# Redesigning a minibinder against an HPr-rel-A system PqqD family protein

The target is an HPr-rel-A system PqqD family protein from Betaproteobacteria.

Target sequence: MRAYLRAPGVRFAQLGSAWVAFSPLSGETHLLNTESVALIETLDLQEPRTPEAAAQMLAADSGFSPEEMSELLRDAWSTLLQAGLIRACGSTACQPA

Starting binder: SIEAFIRAIRALKELQDEAKRLEATGLSEDEKKERLIEAARRVYRKYFGDAPESFVRLLRQAPGFPEEILAVLKQALLEAAAEQQ

In silico complex, binder last:
């Protein structure tokens, strides 16, 4: 039941066909793969979104069910969280920017 | 981008469906793999243009069928879509 927002202060730059993101929390720069870029594009700084809602959004017109899309995105969620590029927003933990 | 992701995922879905059809055949694993590679060339052309030889070579190196080659396909299709952005 956890929703997510983009972490504040993250900066994005396109490097050729790839995207890189800087995390102020870690001080590191991260190379983003296609599914991670698509996933973070479903998120913003103000409106928390659950993994289920993001999966439903990305599953539209893809031929995959939202459940199949959720499984496909599992590593992307983990990558974004571990990189400090998104933050969890629960009923007690949400900190909007 | 979302558009690049969706393009790659549509291509992957077509190839997952083809792999399921091939699993129902009595063909050997090698024959199923070659049929899937042929389908992958057609699907790649549909979404991205002519498949480079490196794409075919990568698929031939996959250690099994269908999960192993589909995992390789997933990654390769996502990379192909990213390069067209």
């Amino acid at each position: 039941m956890r929703a997510y927002l983009r972490a504040p202060g993250v900066r994005f730059a396109q490097l050729g066909s790839a995207w890189v993101a800087f995390s102020p929390l870690s001080g590191e720069t991260h190379l983003l793969n296609t599914e991670s870029v698509a996933l973070i594009e479903t998120l913003d700084l103000q409106e928390p979104r659950t993994p289920e809602a993001a999966a439903q959004m990305l599953a539209a017109d893809s031929g995959f069910s939202p459940e199949e899309m959720s499984e496909l995105l599992r590593d992307a969620w983990s990558t974004l969280l571990q990189a400090g590029l998104i933050r969890a927003c629960g009923s007690t933990a949400c900190q909007p920017a | 981008s979302i558009e690049a992701f969706i393009r790659a995922i549509r291509a992957l879905k077509e190839l997952q469906d083809e792999a399921k059809r091939l699993e129902a055949t009595g063909l050997s694993e090698d024959e199923k793999k070659e049929r899937l590679i042929e389908a992958a060339r057609r699907v790649y052309r549909k979404y991205f243009g002519d498949a480079p030889e490196s794409f075919v070579r990568l698929l031939r190196q996959a250690p099994g069928f269908p999960e192993e080659i589909l995992a390789v396909l997933k990654q390769a299709l996502l990379e192909a879509a990213a390069e067209q952005q």

Every structure and every gain or loss in binding here is a computed prediction, unchecked by experiment.

## Glu23→Asp + Lys74→Arg

What do two charge-preserving replacements do to the binder? The candidate ranks lower than the starting design, which stays the running best. Glu23, in helix 1, has no steady target contact, while Lys74, in helix 4, rests on the target's Leu72. The new complex has no reliable pose, so contacts cannot explain the drop.

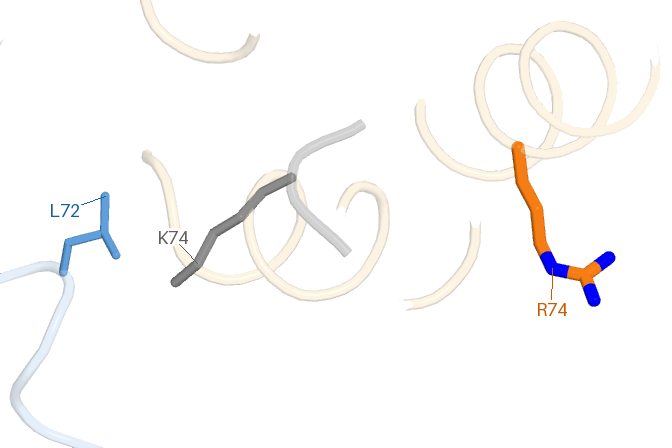
Lys74→Arg near the target's Leu72, overlaid on the earlier pose, with the old side chain gray, the new one orange and target residues blue. Here and below, any dashes link polar atoms that lie close in one sampled model; the description keeps to bonds found in a majority of the models.

## Ser1→Lys + Phe5→His

How does a more polar start to the binder fare? It ranks far lower, with no dependable pose. Binder Phe5, in helix 1, lies against the target's Thr34, Glu35, Ala38, Leu58, Met69, Leu72 and Leu73. Histidine plausibly suits this largely greasy patch poorly, though Ser1, at the interface's edge, changes too.

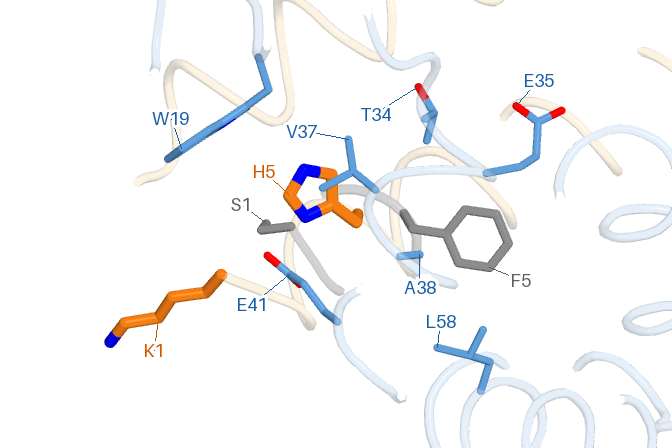
Phe5→His and Ser1→Lys near target residues including Thr34, Ala38, Glu41 and Leu58.

## Phe5→Leu + Lys13→Ile + Gln16→Gly + Leu78→His

What if several contact residues change at once? The candidate ranks much lower and cannot be placed with confidence. Besides Phe5's ring, it gives up Lys13 and Gln16, which touch the target's Phe64, and Leu78, which sits on the target's Thr34. Glycine may also loosen helix 1, but no single cause stands out.

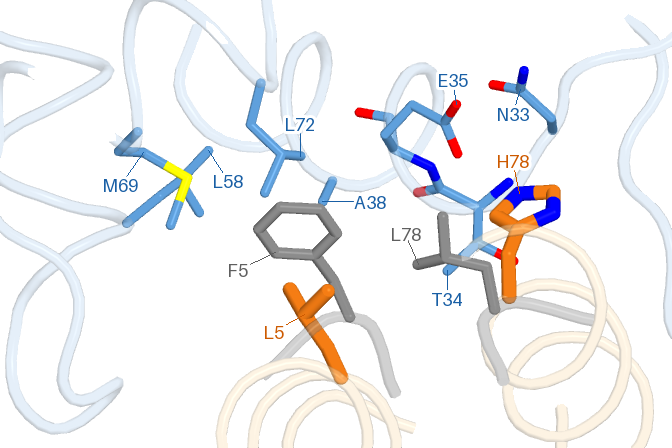
Phe5→Leu and Leu78→His overlaid on the earlier pose, near the target's Thr34, Leu58, Met69 and Leu72.

## Ile6→Gln + Lys74→Arg

What comes of an amide in helix 1 and an arginine in helix 4? This pair ranks higher and becomes the running best. Where binder Ile6 leaned on the target's Leu58, Gln6 hydrogen-bonds to the backbone of the target's Met57. Arg74 keeps lysine's contact with the target's Leu72, while binder Phe5 and Arg10 ease off the target's Thr34 and Asp61, respectively. The new hydrogen bond may help, though neither replacement is tested alone.

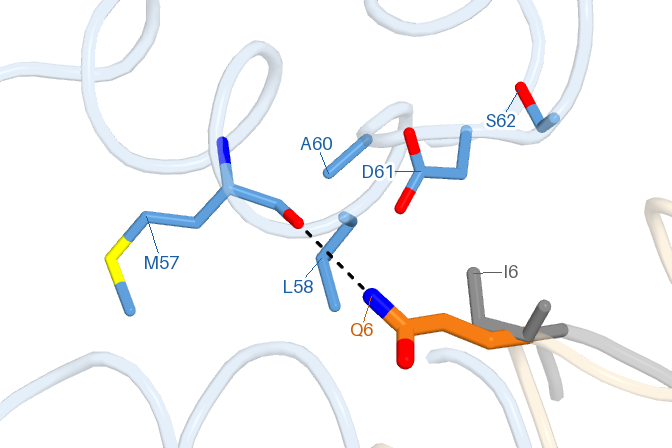
Ile6→Gln beside the target's Met57, Leu58 and Ala60.

## Ile69→Leu + Leu78→Ser

How does helix 4 respond to these replacements? The result ranks far lower, and its pose is uncertain. Binder Ile69 has no steady target contact, whereas Leu78 touches the target's Thr34 and makes a backbone hydrogen bond with it. Either change could be responsible.

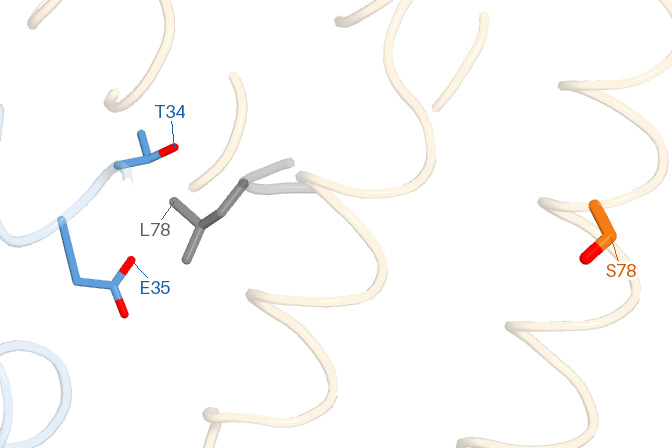
Leu78→Ser overlaid on the earlier pose, near the target's Thr34 and Glu35.

## Gln6→Arg + Leu12→Asn + Ala82→Leu + Glu83→Ser

What happens when both contacting helices change? The candidate falls far down the ranking, without a trustworthy pose. It replaces the hydrogen-bonding Gln6 and makes position 12 polar, where leucine meets the target's Phe64. These seem likelier costs than changing binder Ala82 and Glu83, which only graze the target's Ser17 and its surroundings.

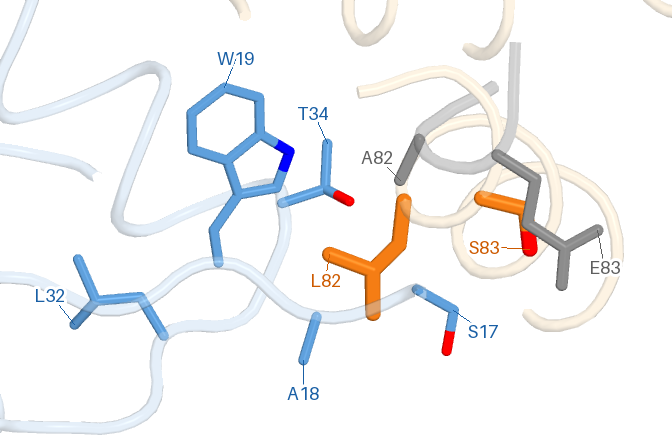
Ala82→Leu and Glu83→Ser near the target's Ser17, Trp19 and Thr34.

## Arg10→Lys + Gln16→Val + Leu78→Glu + Ala82→Asp

Where does a set with two new acids land? It ranks much lower, and the binder shifts. Lys10 only brushes the target's Asp61, and Val16 has less contact with the target's Phe64 than glutamine did. Glu78 and Asp82 hold nothing steadily, and binder Arg74 leaves the target's Leu72. Acids near the target's Glu35 may be unwelcome. New contacts, from binder Phe5, Leu12 and Arg57 to the target's Thr34, Leu72 and Asn33 respectively, do not compensate.

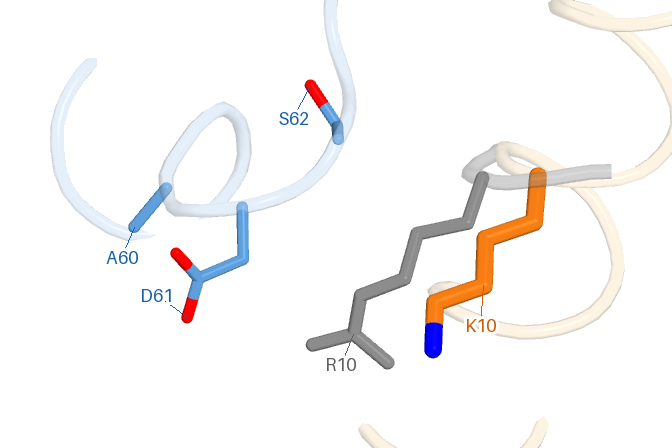
Arg10→Lys beside the target's Ala60, Asp61 and Ser62.

## Ser1→Tyr + Leu78→His

What about rings at these two binder positions? They rank far lower, with no settled pose. Ser1 only skims the target's Val37, Ala38 and Glu41, while Leu78 sits against the target's Thr34. Either ring might crowd its neighbors, but the contacts cannot show this.

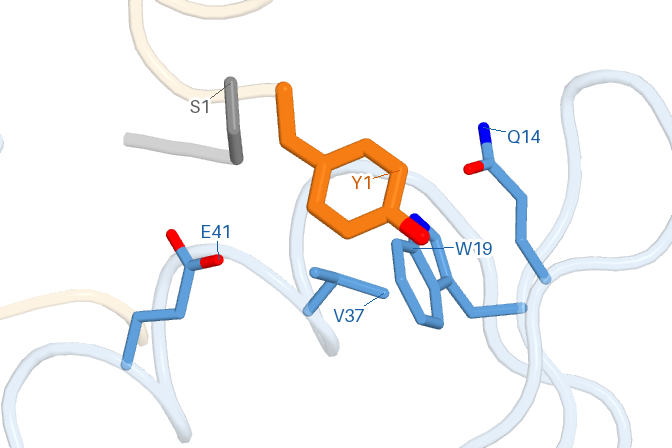
Ser1→Tyr overlaid on the earlier pose, near the target's Trp19, Val37 and Glu41.

## Ile2→Arg + Arg74→His + Leu78→Glu + Ala82→Tyr

How does a new charge in helix 1 combine with a reworked helix 4? The ranking drops sharply, and no clear pose emerges. Binder Ile2 nestles against the target's Ala38, Glu41 and Leu58, with a backbone hydrogen bond to Glu41. Arginine may fit that partly nonpolar spot badly, but the residues touching the target's Leu72 and Thr34 change as well.

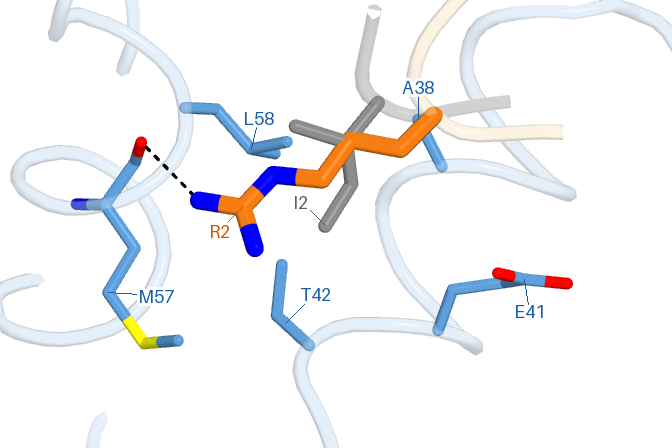
Ile2→Arg among the target's Ala38, Glu41 and Leu58.

## Ile2→Tyr + Arg10→Val

And a larger residue at binder position 2 with a smaller one at 10? This candidate ranks far lower, its placement unresolved. Tyrosine may be too bulky for isoleucine's spot by the target's Ala38 and Leu58. Valine, less suited to helices, also replaces an arginine that lightly touches the target's Ala60–Ser62 loop.

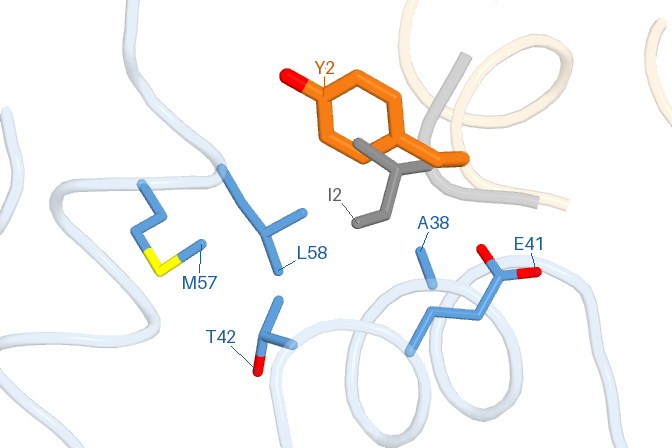
Ile2→Tyr among the target's Ala38, Glu41, Thr42 and Leu58.

## Ser1→Trp + Ile2→Asn

What if only the binder's first two residues change? The design ranks much lower and lacks a convincing pose. Asparagine offers little nonpolar surface to the target's Ala38 and Leu58. Together with the arginine and tyrosine results, this hints that a compact hydrophobic residue suits position 2, although each came with other replacements.

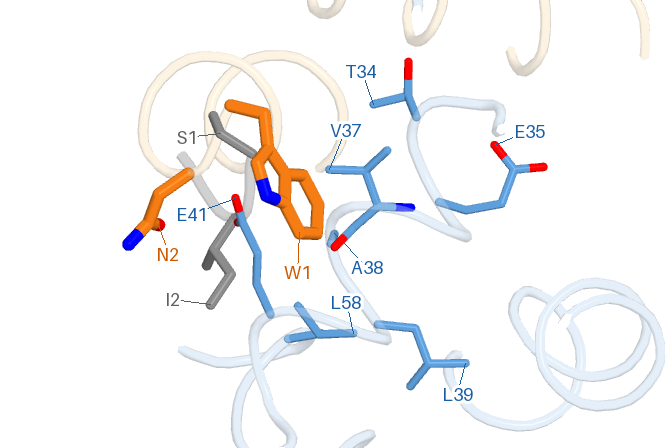
Ile2→Asn and Ser1→Trp overlaid on the earlier pose, near the target's Val37, Ala38, Glu41 and Leu58.

## Ser1→Pro + Gln85→Arg

What difference do the binder's two ends make? This pair ranks far lower, with no reliable pose. Ser1 only skims the target, and Gln85 just reaches the target's Gln14, so the contacts leave the result unexplained. Serine can cap the start of a helix, which may matter here.

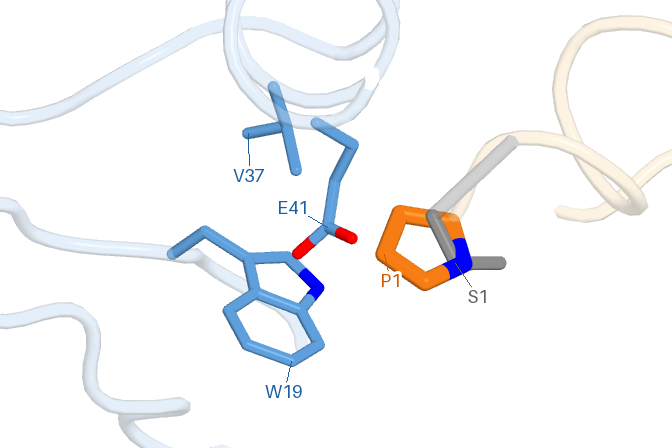
Ser1→Pro near the target's Trp19, Val37 and Glu41.

## Ile9→Met + Glu83→Arg

How do two longer side chains perform? They rank higher, and both join the running best. Binder Ile9 touches the target's Phe64, while Met9 reaches Ser62 as well, perhaps because its unbranched chain can follow the loop. Arg83 settles onto the target's Ser17, which glutamate only grazed.

Nearby, binder Gln6 gains a hydrogen bond to the target's Ala60 backbone. Binder Arg10 regains the target's Asp61 and forms a backbone-to-backbone hydrogen bond with Ser62, although binder Gln16 slips off the target's Phe64. The two replacements share the credit.

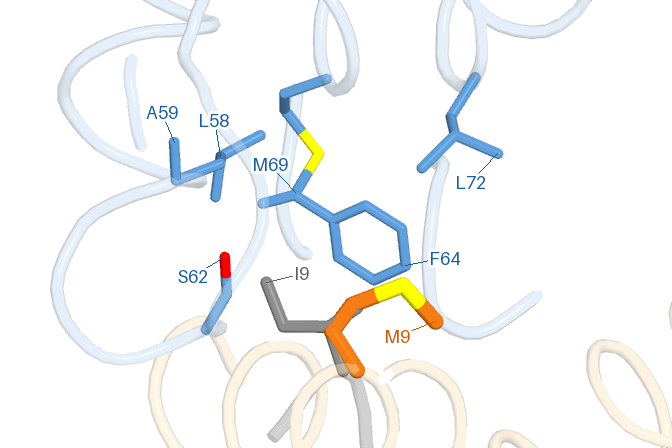
Ile9→Met among the target's Ser62, Phe64, Met69 and Leu72.

## Ile69→Leu + Leu78→Ser

What does this pair do on the updated binder? It again ranks far lower. Position 69 stays out of steady contact, and Ser78 loses leucine's hold on the target's Thr34. Binder Arg74 gives up the salt bridge it has by now with the target's Glu35, plus its packing and hydrogen bond with Leu72. Binder Met9 gains the target's Met69, but helix 4 appears to have loosened.

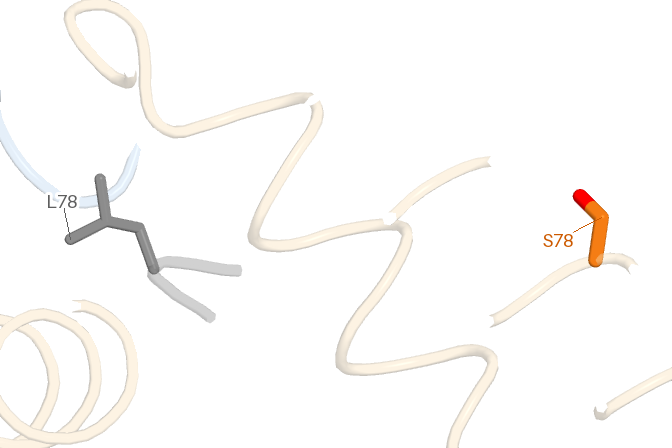
Leu78→Ser with the old binder overlaid on the new pose, and no target residue near enough to draw.

## Phe5→Ile + Met9→Ile + Arg10→Pro + Ala82→Gly

What follows from reshaping the face of helix 1 and trimming position 82? The candidate ranks much lower and has no dependable pose. It removes the Phe5 ring and the Met9 chain that meets the target's Ser62 and Phe64. Proline probably also distorts the helix just where binder Arg10 bonds to the target's Ser62 backbone.

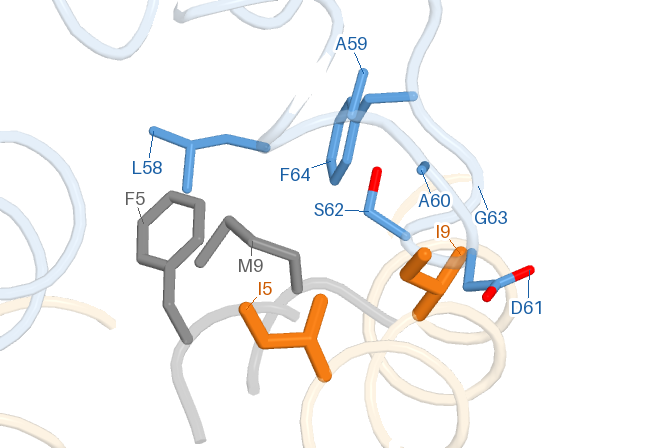
Phe5→Ile and Met9→Ile overlaid on the earlier pose, near the target's Leu58, Ser62 and Phe64.

## Glu3→Arg + Tyr47→His + Arg57→Glu + Leu78→Ser

How does Ser78 fare alongside replacements in helices 1, 2 and 3? The set ranks higher and is carried forward whole. Binder positions 3, 47 and 57 make no steady target contact before or after. Ser78 keeps both the packing and the backbone hydrogen bond with the target's Thr34. Binder Met9 trades the target's Ser62 for Met69, and binder Arg10 leaves the target's Asp61.

These contacts do not clearly explain the gain. Serine can evidently work at position 78, so its earlier setbacks may reflect Ile69→Leu or the absence of these partners.

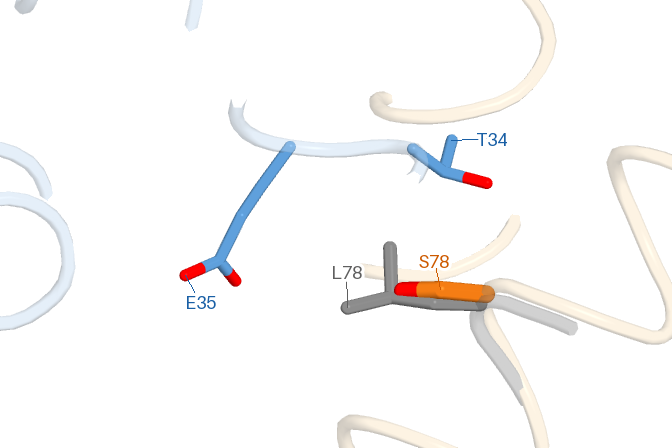
Leu78→Ser beside the target's Thr34 and Glu35.

## Met9→Leu + Gln16→Lys

What do leucine and lysine bring to helix 1? They rank lower than the running best. Leu9 keeps methionine's contacts with the target's Phe64 and Met69 and adds Ser62 and Leu72, while Lys16 presses more closely on Phe64. Binder Phe5, Gln6 and Arg10 also gain contacts, with the target's Leu73, Leu58 and Asp61 respectively. The drop is unexplained: touching more of the target need not improve predicted binding.

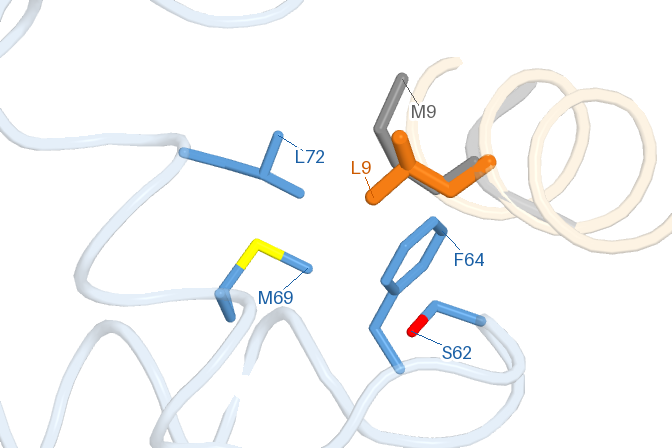
Met9→Leu among the target's Ser62, Phe64, Met69 and Leu72.

## Met9→Trp + Lys13→His + Glu79→His + Ala82→Asn

What is the effect of three rings and an amide? The candidate ranks far lower. Trp9 keeps the target's Phe64 but exchanges Met69 for Glu35 and Leu72. His13 hydrogen-bonds to the target's Gly63 backbone, yet loses lysine's salt bridge to Glu68. His79 drifts from the target's Thr34 as Asn82 bonds to it. Binder Arg74 stops packing against the target's Leu72, and binder Ser78 loses its hydrogen bond to the target's Thr34. Tryptophan's bulk may be displacing helix 4.

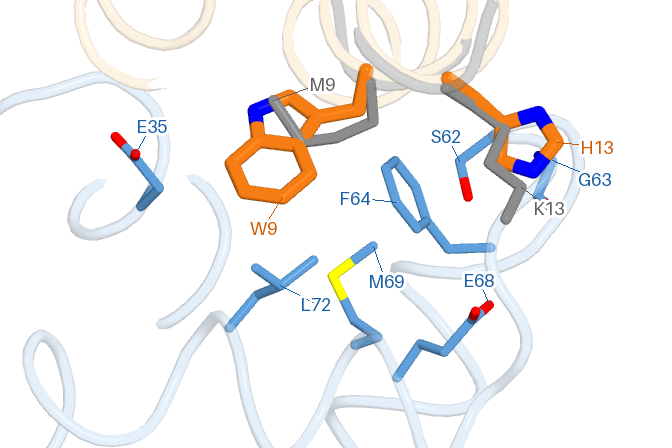
Met9→Trp and Lys13→His near the target's Glu35, Gly63, Phe64, Glu68 and Leu72.

## Arg10→Tyr + Arg74→Ile

What happens when two binder arginines become uncharged? The result ranks lower, leaving the running best in place. Tyr10 preserves the packing and backbone bond with the target's Ser62. Ile74 touches the target's Thr34 and Glu35 but cannot reproduce arginine's salt bridge to Glu35 or hydrogen bond to Leu72's backbone, making it the likelier cost. Binder Ser78 also loses its hydrogen bond, binder Ile2 moves from the target's Ala38 to Thr42, and binder Glu79 gains the target's Ser17.

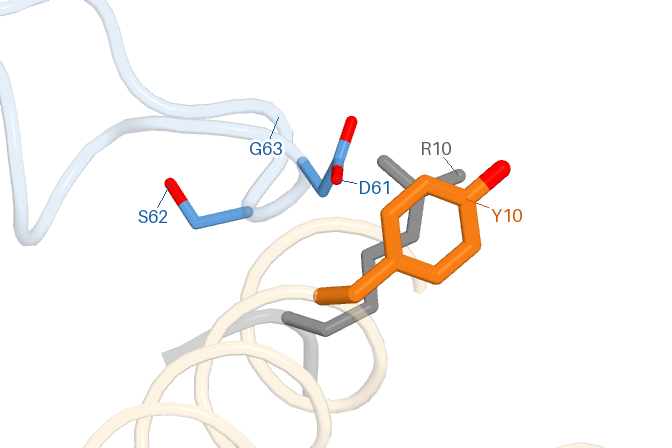
Arg10→Tyr beside the target's Asp61, Ser62 and Gly63.

## What the target asks of a binder

The best design overall carries Glu3→Arg + Ile6→Gln + Ile9→Met + Tyr47→His + Arg57→Glu + Lys74→Arg + Leu78→Ser + Glu83→Arg. It ranks far higher than the start, with a confidently modelled interface.

Final binder: SIRAFQRAMRALKELQDEAKRLEATGLSEDEKKERLIEAARRVYRKHFGDAPESFVELLRQAPGFPEEILAVLRQALSEAAARQQ

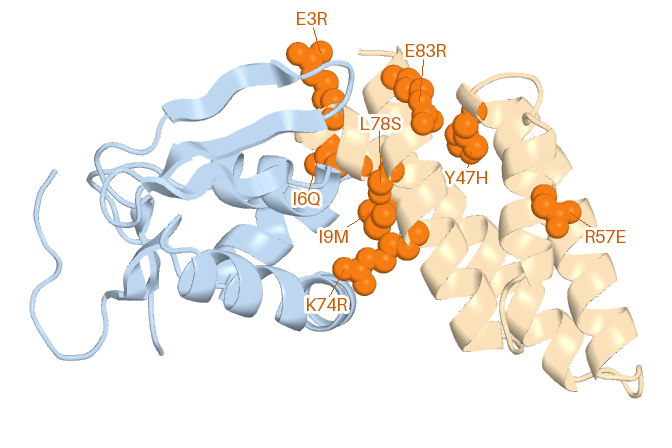
The final complex, with the target pale blue, the binder pale orange and side chains that differ from the start as orange spheres.

The predictions favor a hydrophobic face on binder helix 1: compact Ile2 against the target's Ala38 and Leu58, aromatic Phe5 between the target's Ala38, Leu58 and Met69, and flexible Met9 with Leu12 at the target's Phe64.

Around that face, they favor polar anchors. Binder Gln6 bonds to the target's Met57 and Ala60 backbone, binder Lys13 pairs with the target's Glu68, and position 10 offers its backbone to the target's Ser62. On helix 4, the long, positive Arg74 links the target's Glu35 and Leu72, while leucine or serine at 78 can hold the target's Thr34.

Since replacements always came in groups, the warnings are tentative. The predictions disfavor polar or bulky residues at binder position 2, losing Phe5, tryptophan at 9, proline within helix 1, acid at 78 and an uncharged residue at 74. They also suggest leaving Ser1 and Ile69 alone, despite how little these touch the target.